Engineer: The target is a Bacillota phosphotransferase system lactose/cellobiose-specific IIB subunit: MKILIVCNAGMSTGIMQIKLQKCIESDGQKASVEAIPLTEIEQNLEGTDIILLGPQVRFAEDEIKRMTKNSIPVFSIDIQDFGLMRAENVWQQIKKELSKK

The starting binder is a nanobody: QLQLQESGPGLVKPSETLSLTCTVSGGSIGSSGNVWGWIRQPPGKGLEWIGHIDDSRDTFYNPSLENRVTISVDTSKNQFSLKLSSVTAADTAVYYCARLGVEIIGGKLTLLYYRGQGTLVTVSS

Predicted starting complex, target first:
Amino acid sequence: MKILIVCNAGMSTGIMQIKLQKCIESDGQKASVEAIPLTEIEQNLEGTDIILLGPQVRFAEDEIKRMTKNSIPVFSIDIQDFGLMRAENVWQQIKKELSKK
Amino acid sequence: QLQLQESGPGLVKPSETLSLTCTVSGGSIGSSGNVWGWIRQPPGKGLEWIGHIDDSRDTFYNPSLENRVTISVDTSKNQFSLKLSSVTAADTAVYYCARLGVEIIGGKLTLLYYRGQGTLVTVSS
Repeated sequence: MKILIVCNAGMSTGIMQIKLQKCIESDGQKASVEAIPLTEIEQNLEGTDIILLGPQVRFAEDEIKRMTKNSIPVFSIDIQDFGLMRAENVWQQIKKELSKK
Repeated sequence: QLQLQESGPGLVKPSETLSLTCTVSGGSIGSSGNVWGWIRQPPGKGLEWIGHIDDSRDTFYNPSLENRVTISVDTSKNQFSLKLSSVTAADTAVYYCARLGVEIIGGKLTLLYYRGQGTLVTVSS
């Protein structure tokens, strides 16, 4: 599966990307976790299964949903989970979102 | 028509706190979905994002300024404010308040700043 994390550039996003990748692999799943800036989202939509927003850019959630015509699940990462690097909580939310039909 | 107006001292002494207020007219600061922020332009340089506050009242700050910045909202006065502590000459800039927006332009997601006219703040003894 392909997961996009949309953010402002920074060290915190890279750490979350690595931890989330490891958390998913530990759960026996294969995934590609990519962190991109908000302005590059269109170029990265092909093959994307879910989009996660960093808290700093969560104001863009509705416009992202409109751009994809709701074809890709989108959620904003909880501000405490992002700040404390709680990748397991993020992975549980991803699984919940992907289980919805 | 939404209008934003910066106000505050144009001269601040080094080590003191820069304090600015943005008065919003033609719309309510408390309306859902609105994001309010501060940007600045030092002389001869590009625009620098200082921070913003969203409609959940969560604040987000430029990491290079994070320890010195406070953004707050006063809905009763339809105003939001900036405090930047411990200023130096490097903080001399034109300061703008803004409403942050996102639009799809030409199929691309575009970040927009609907800003005021700006106010020059000089840090000098």

How does it sit?

Analyst: Its CDR2 meets target Pro55, Gln56, Arg58 and Ile79, while CDR3 covers target Leu38, Glu42, Glu63, Ile64 and Met67. Binder Val35, Val102 and Leu111 surround target Phe59. Numbering runs sequentially along each chain, without an antibody scheme. All structures and outcomes here are computed predictions, judged at the interface rather than measured.

Engineer: The first candidate carries Asp54Glu and Phe60Ile. Binder Asp54 salt-bridges target Arg58, and Phe60 rests on target Pro55, Gln56 and Ile79. Tighter or looser than the start?

Analyst: Predicted far looser, with no reliable pose. Lengthening the acid or removing the ring may spoil the fit. The start remains the template, our running best.

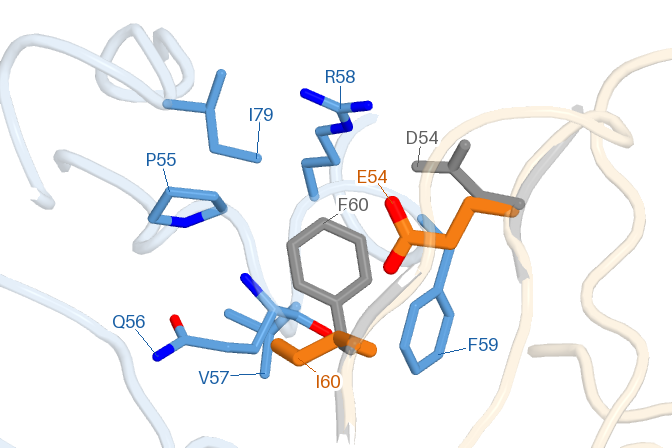
Phe60Ile and Asp54Glu on the template's pose, old side chains gray and new orange, with target residues including Arg58 and Ile79 blue. These views use one predicted model apiece and draw its polar contacts as dashes; some don't hold up in repeat predictions, and the text doesn't count them.

Engineer: Binder Ser56 grazes target Arg58, and Ile104 touches target Met67. Gain, loss or no change from Ser56Arg with Ile104Thr?

Analyst: A predicted gain, so this becomes the template. Thr104 keeps target Met67 and hydrogen-bonds to target Glu63 through backbone and side chain, while binder Leu111 gains target Leu38. Those bonds may help, though Arg56 also lies against target Arg58, despite their like charges.

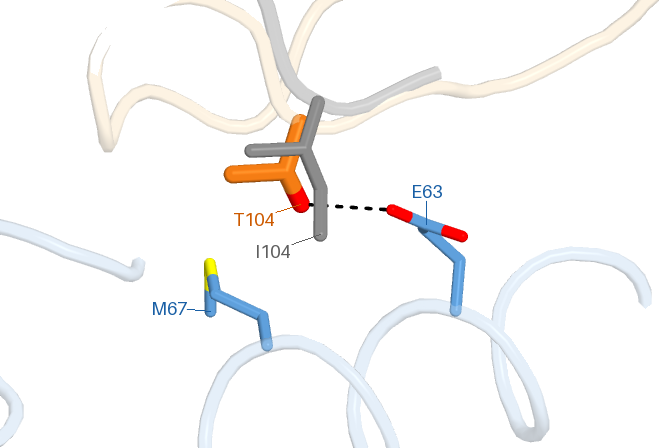
Ile104Thr beside target Glu63 and Met67.

Engineer: Next come Arg56Val, Val102Lys, Glu103Tyr and Leu109Phe. Arg56 touches target Arg58, the others meet target Glu63, and Val102 and Leu109 also cover hydrophobic residues. Do these strengthen the hold?

Analyst: No, predicted binding is much weaker, without a dependable pose. Burying lysine or enlarging leucine could be responsible.

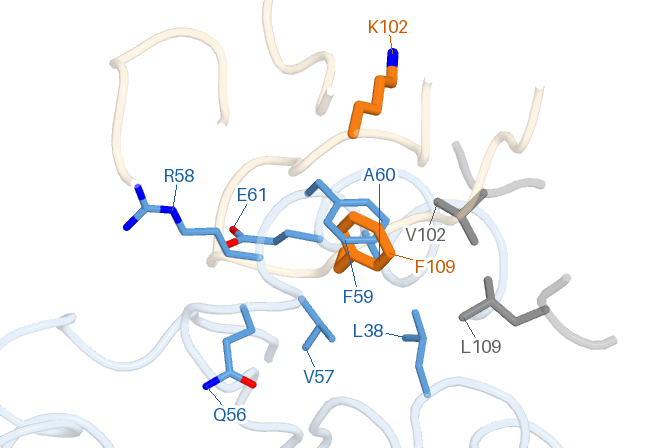
Leu109Phe and Val102Lys on the template's pose, near target Leu38, Phe59 and Ala60.

Engineer: Binder Val35 and Leu111 flank target Phe59, and Arg56 adjoins target Arg58. Tighter or looser with Val35Tyr, Arg56Asp and Leu111Ala?

Analyst: Far looser in the prediction, with no settled placement. Aspartate might complement the target's arginine, but tyrosine may crowd its phenylalanine while alanine withdraws support.

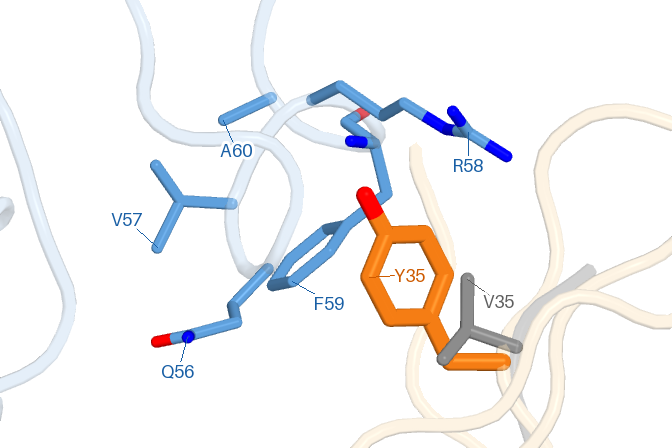
Val35Tyr on the template's pose, near target Arg58 and Phe59.

Engineer: Binder Gly101 skims target Phe59, Glu103 skims target Glu63, and Lys108 bonds to target Glu42 and Thr39's backbone. Gain, loss or no change from Gly101Ala, Glu103Arg and Lys108Arg?

Analyst: A computed gain, and all three enter the template. Arg108 keeps the salt bridge to target Glu42 but loses the backbone bond, while the other two make little contact. Binder His52 and Leu100 gain target Phe59, and Leu111 leaves target Leu38, so the loop may settle differently.

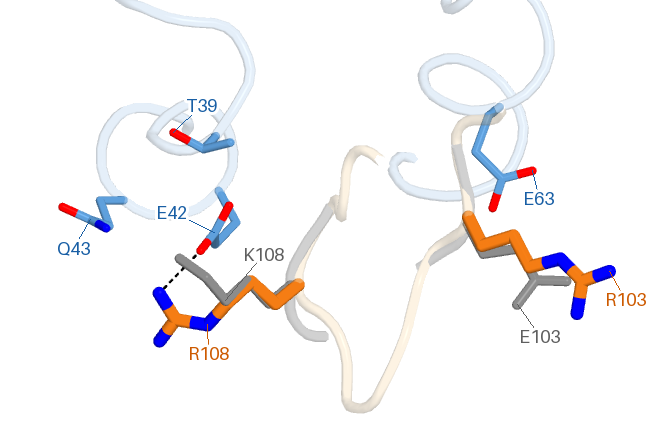
Lys108Arg and Glu103Arg with target Thr39, Glu42 and Glu63.

Engineer: Binder Asn34 has no steady partner, and Leu100 touches target Phe59. Do Asn34Tyr and Leu100Ile strengthen binding?

Analyst: No, predicted binding stays roughly level, so the template stands. Ile100 keeps target Phe59, as a similar hydrophobic residue might, binder His52 loses it, and Tyr34 finds no lasting contact.

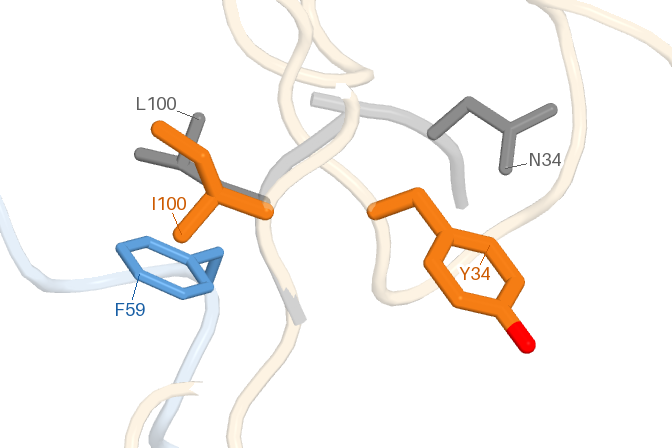
Leu100Ile and Asn34Tyr with target Phe59.

Engineer: Binder Ser32 lacks steady contacts, while Val102 meets target Phe59, Ala60 and Glu63. Tighter or looser with Ser32Lys and Val102Ala?

Analyst: Neither; modelled affinity about matches the template, which stays. Lys32 is unpaired. Binder Ala102, His52 and Leu100 lose target Phe59, perhaps offset by Leu111 regaining target Leu38.

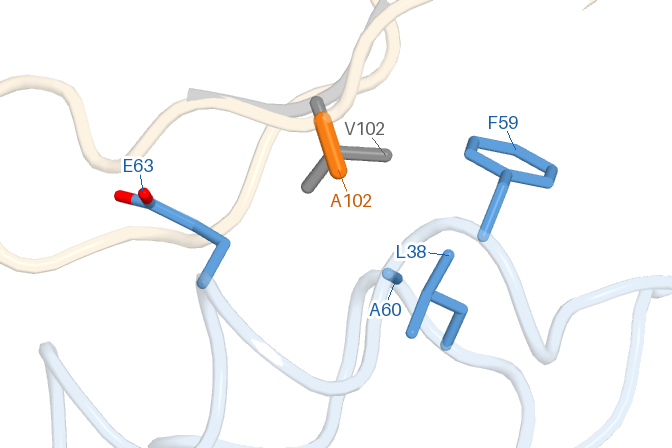
Val102Ala among target Leu38, Phe59, Ala60 and Glu63.

Engineer: Binder Phe60 covers target Pro55, Gln56 and Ile79, and Val102 sits against target Phe59. Gain, loss or no change from Phe60Leu with Val102Ser?

Analyst: A large predicted loss, leaving the pose uncertain. Leucine lacks the flat ring and serine is polar, so either could undermine hydrophobic packing.

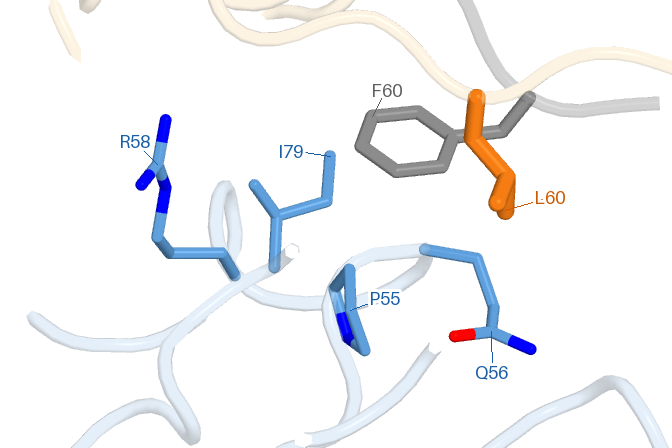
Phe60Leu beside target Pro55, Gln56, Arg58 and Ile79.

Engineer: Binder Val35 touches target Phe59, and Leu109 nestles among target Leu38, Glu63, Ile64 and Met67. Do Val35Tyr and Leu109Phe strengthen the hold?

Analyst: No, expected binding is far weaker, and no convincing pose emerges. Either ring may be too large for its space.

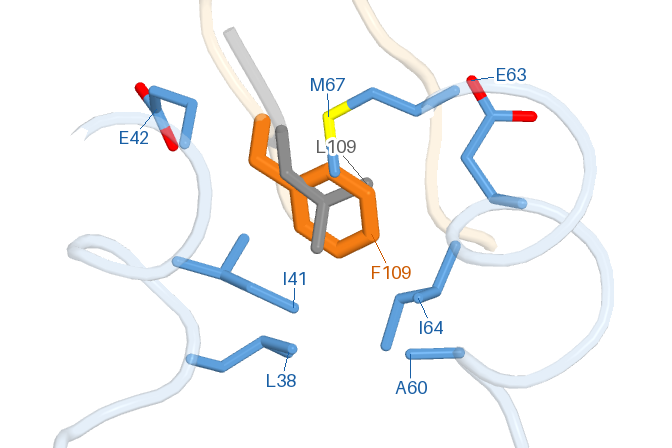
Leu109Phe among target Leu38, Ile64 and Met67.

Engineer: Another candidate pairs Val35Tyr, at target Phe59, with Gly107Asp, where glycine brushes target Glu42 and Met67. Tighter or looser?

Analyst: Predicted much looser, without a reliable placement. The recurring tyrosine is suspect, although aspartate could also repel target Glu42.

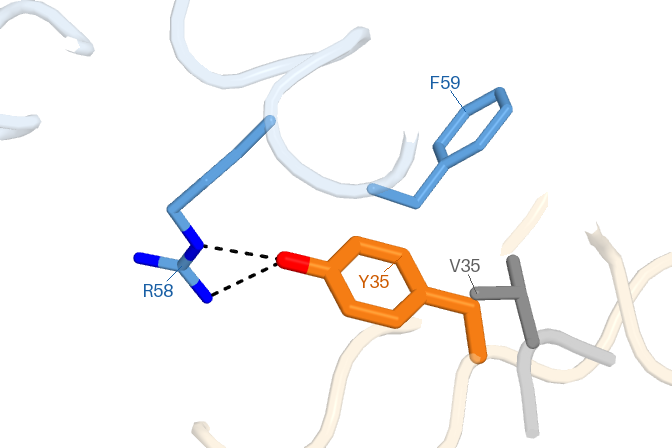
Val35Tyr beside target Arg58 and Phe59.

Engineer: Binder Arg56 contacts target Arg58, and Val102 contacts target Phe59, Ala60 and Glu63. Gain, loss or no change from Arg56Trp with Val102Lys?

Analyst: A large computed loss, with the pose unresolved. Both Lys102 candidates fare badly, suggesting a long charged chain fits poorly, but both also remove binder Arg56.

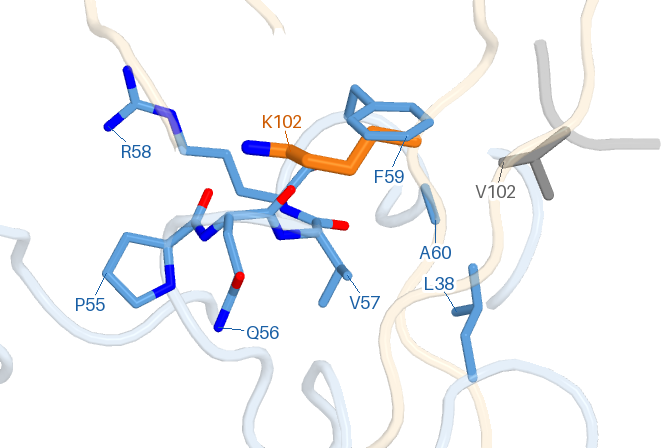
Val102Lys on the template's pose, near target Leu38, Phe59 and Ala60.

Engineer: Binder Asn34 is unpaired, Leu100 meets target Phe59, and Leu109 lies in the patch around target Ile64. Do Asn34Tyr, Leu100Ile and Leu109Ile strengthen binding?

Analyst: No, predicted binding is about unchanged, and the template stays. Ile109 trades target Glu63 and Ile64 for Ile41, and binder His52 loses target Phe59. Swapping leucine for its isomer probably preserves enough packing.

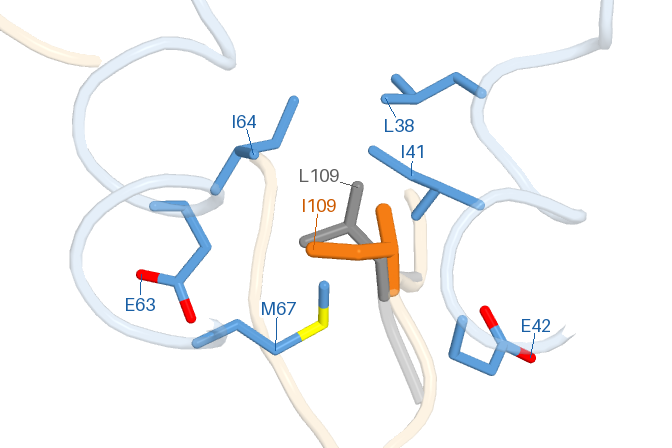
Leu109Ile among target Leu38, Ile41, Ile64 and Met67.

Engineer: Binder Val35 rests on target Phe59, and Phe60 on target Pro55, Gln56 and Ile79. Tighter or looser with Val35Trp and Phe60His?

Analyst: Far looser as modelled, with no trustworthy pose. Tryptophan may be too bulky, and histidine too polar to replace phenylalanine.

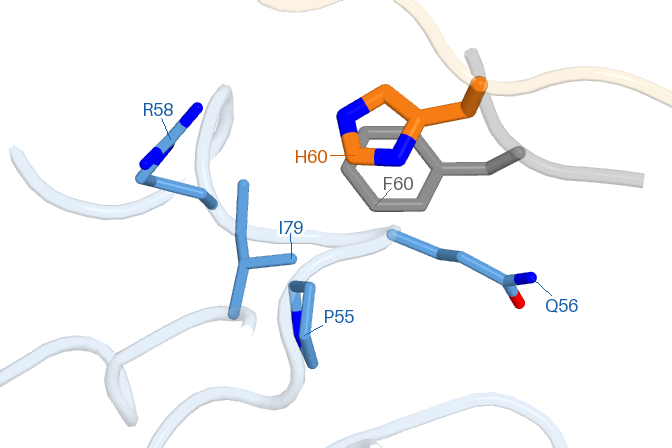
Phe60His beside target Pro55, Gln56 and Ile79.

Engineer: Binder Ser32 has no steady partner, while Val35, Leu100 and Val102 all touch target Phe59. Gain, loss or no change from Ser32Lys, Val35Ala, Leu100Ile and Val102Ala?

Analyst: A predicted gain, giving a new template. Lys32 salt-bridges target Asp62. Ala35 and Ile100 keep target Phe59, binder Ala102 and His52 lose it, and Leu111 regains target Leu38. Smaller side chains may let the binder seat better. Only Val35Ala is previously untried, but the combination could be what matters.

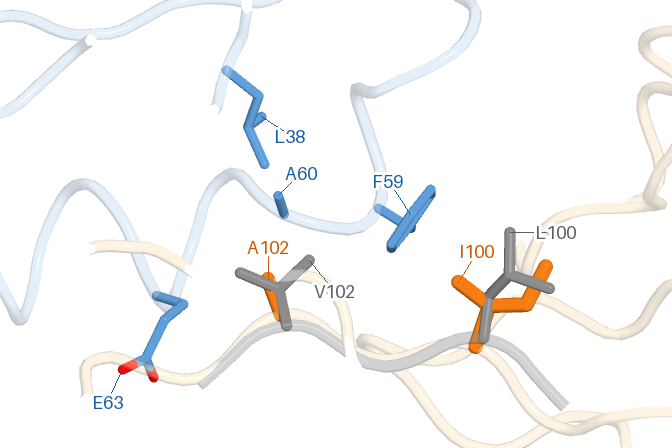
Val102Ala and Leu100Ile near target Phe59, Ala60 and Glu63.

Engineer: Binder Ala35 touches target Phe59, Asp55 grazes it, and Arg108 lies against target Glu42. Do Ala35Ile, Asp55Thr and Arg108Asp strengthen the hold?

Analyst: No, computed binding is much weaker. Asp108 sits near target Glu42, probably repelling it. Ile35 still touches target Phe59, but binder Lys32 loses its salt bridge, and Ala102 and Leu109 lose target Glu63, suggesting a shifted fit.

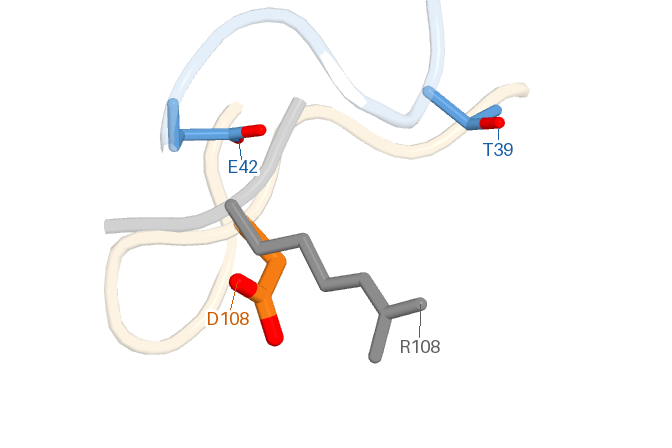
Arg108Asp beside target Thr39 and Glu42.

Engineer: Consider Gly33Leu, Arg56Lys, Thr104Ile and Arg108Tyr. The old residues respectively skim target Phe59, salt-bridge target Glu61, hydrogen-bond target Glu63 and touch target Glu42. Tighter or looser?

Analyst: Predicted far looser. Leu33 reaches target Asp62, but the salt bridges from binder positions 32 and 56 vanish. Ile104 lacks the side-chain hydrogen bond, and Tyr108 hardly reaches target Glu42. Together, these polar losses plausibly explain it.

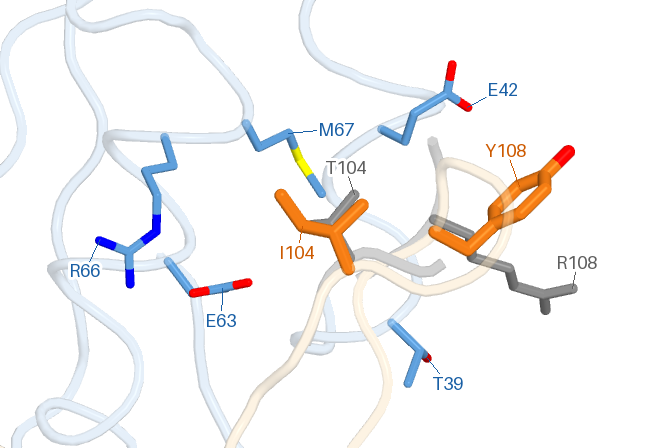
Thr104Ile and Arg108Tyr with target Glu42, Glu63 and Met67.

Engineer: Binder Asn34 brushes target Phe59, Thr59 lacks steady contacts, and Leu109 meets target Leu38, Ile41, Glu63, Ile64 and Met67. Gain, loss or no change from Asn34Tyr, Thr59Ala and Leu109Ile?

Analyst: A predicted gain, and all three substitutions carry forward. Ile109 drops target Ile41 and little else changes, so the contacts do not explain it.

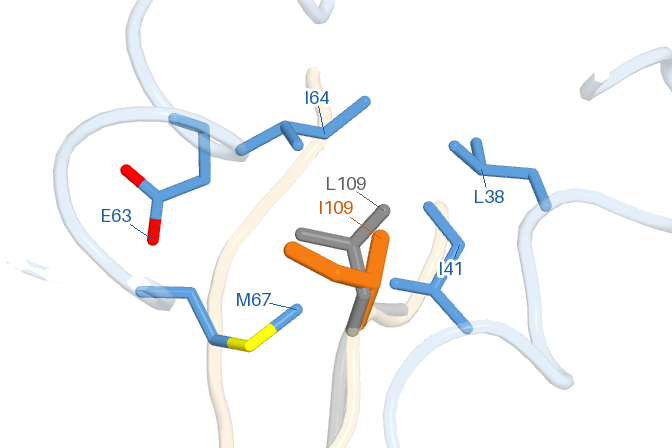
Leu109Ile among target Leu38, Ile41, Glu63, Ile64 and Met67.

Engineer: Which design is best overall?

Analyst: That last candidate, with a confidently modelled interface and far better predicted binding than the start: QLQLQESGPGLVKPSETLSLTCTVSGGSIGSKGYAWGWIRQPPGKGLEWIGHIDDRRDAFYNPSLENRVTISVDTSKNQFSLKLSSVTAADTAVYYCARIAARTIGGRITLLYYRGQGTLVTVSS

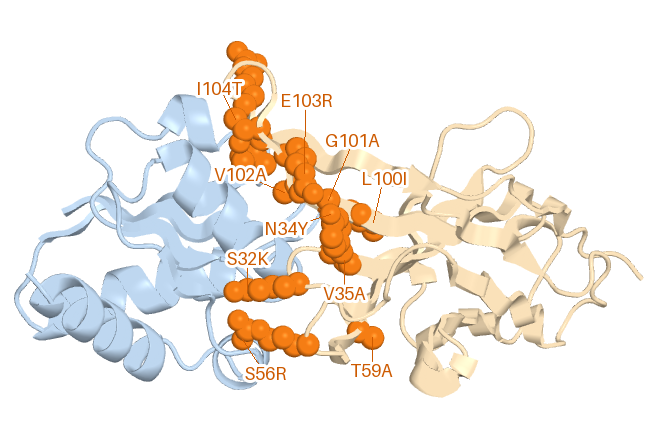
The final complex, target pale blue and binder pale orange, with side chains changed from the start as orange spheres.

Engineer: What does this target want from a binder?

Analyst: The predictions favor compact hydrophobic packing around target Phe59 and Ala60, from binder Ala35, Ile100, Ala102 and Leu111. They favor leucine or isoleucine at binder 109, against target Leu38, Ile64 and Met67, and keeping binder Phe60 over target Pro55 and Ile79.

Around that core, they favor polar partners: binder Asp54 and Asp58 for target Arg58, Lys32 for target Asp62, Thr104 for target Glu63, and a positive residue at 108 for target Glu42.

They disfavor designs with aromatics at binder 35 or 109, lysine at 102, aspartate at 108, or Phe60 replaced. Since substitutions always come in groups, each preference is an inference.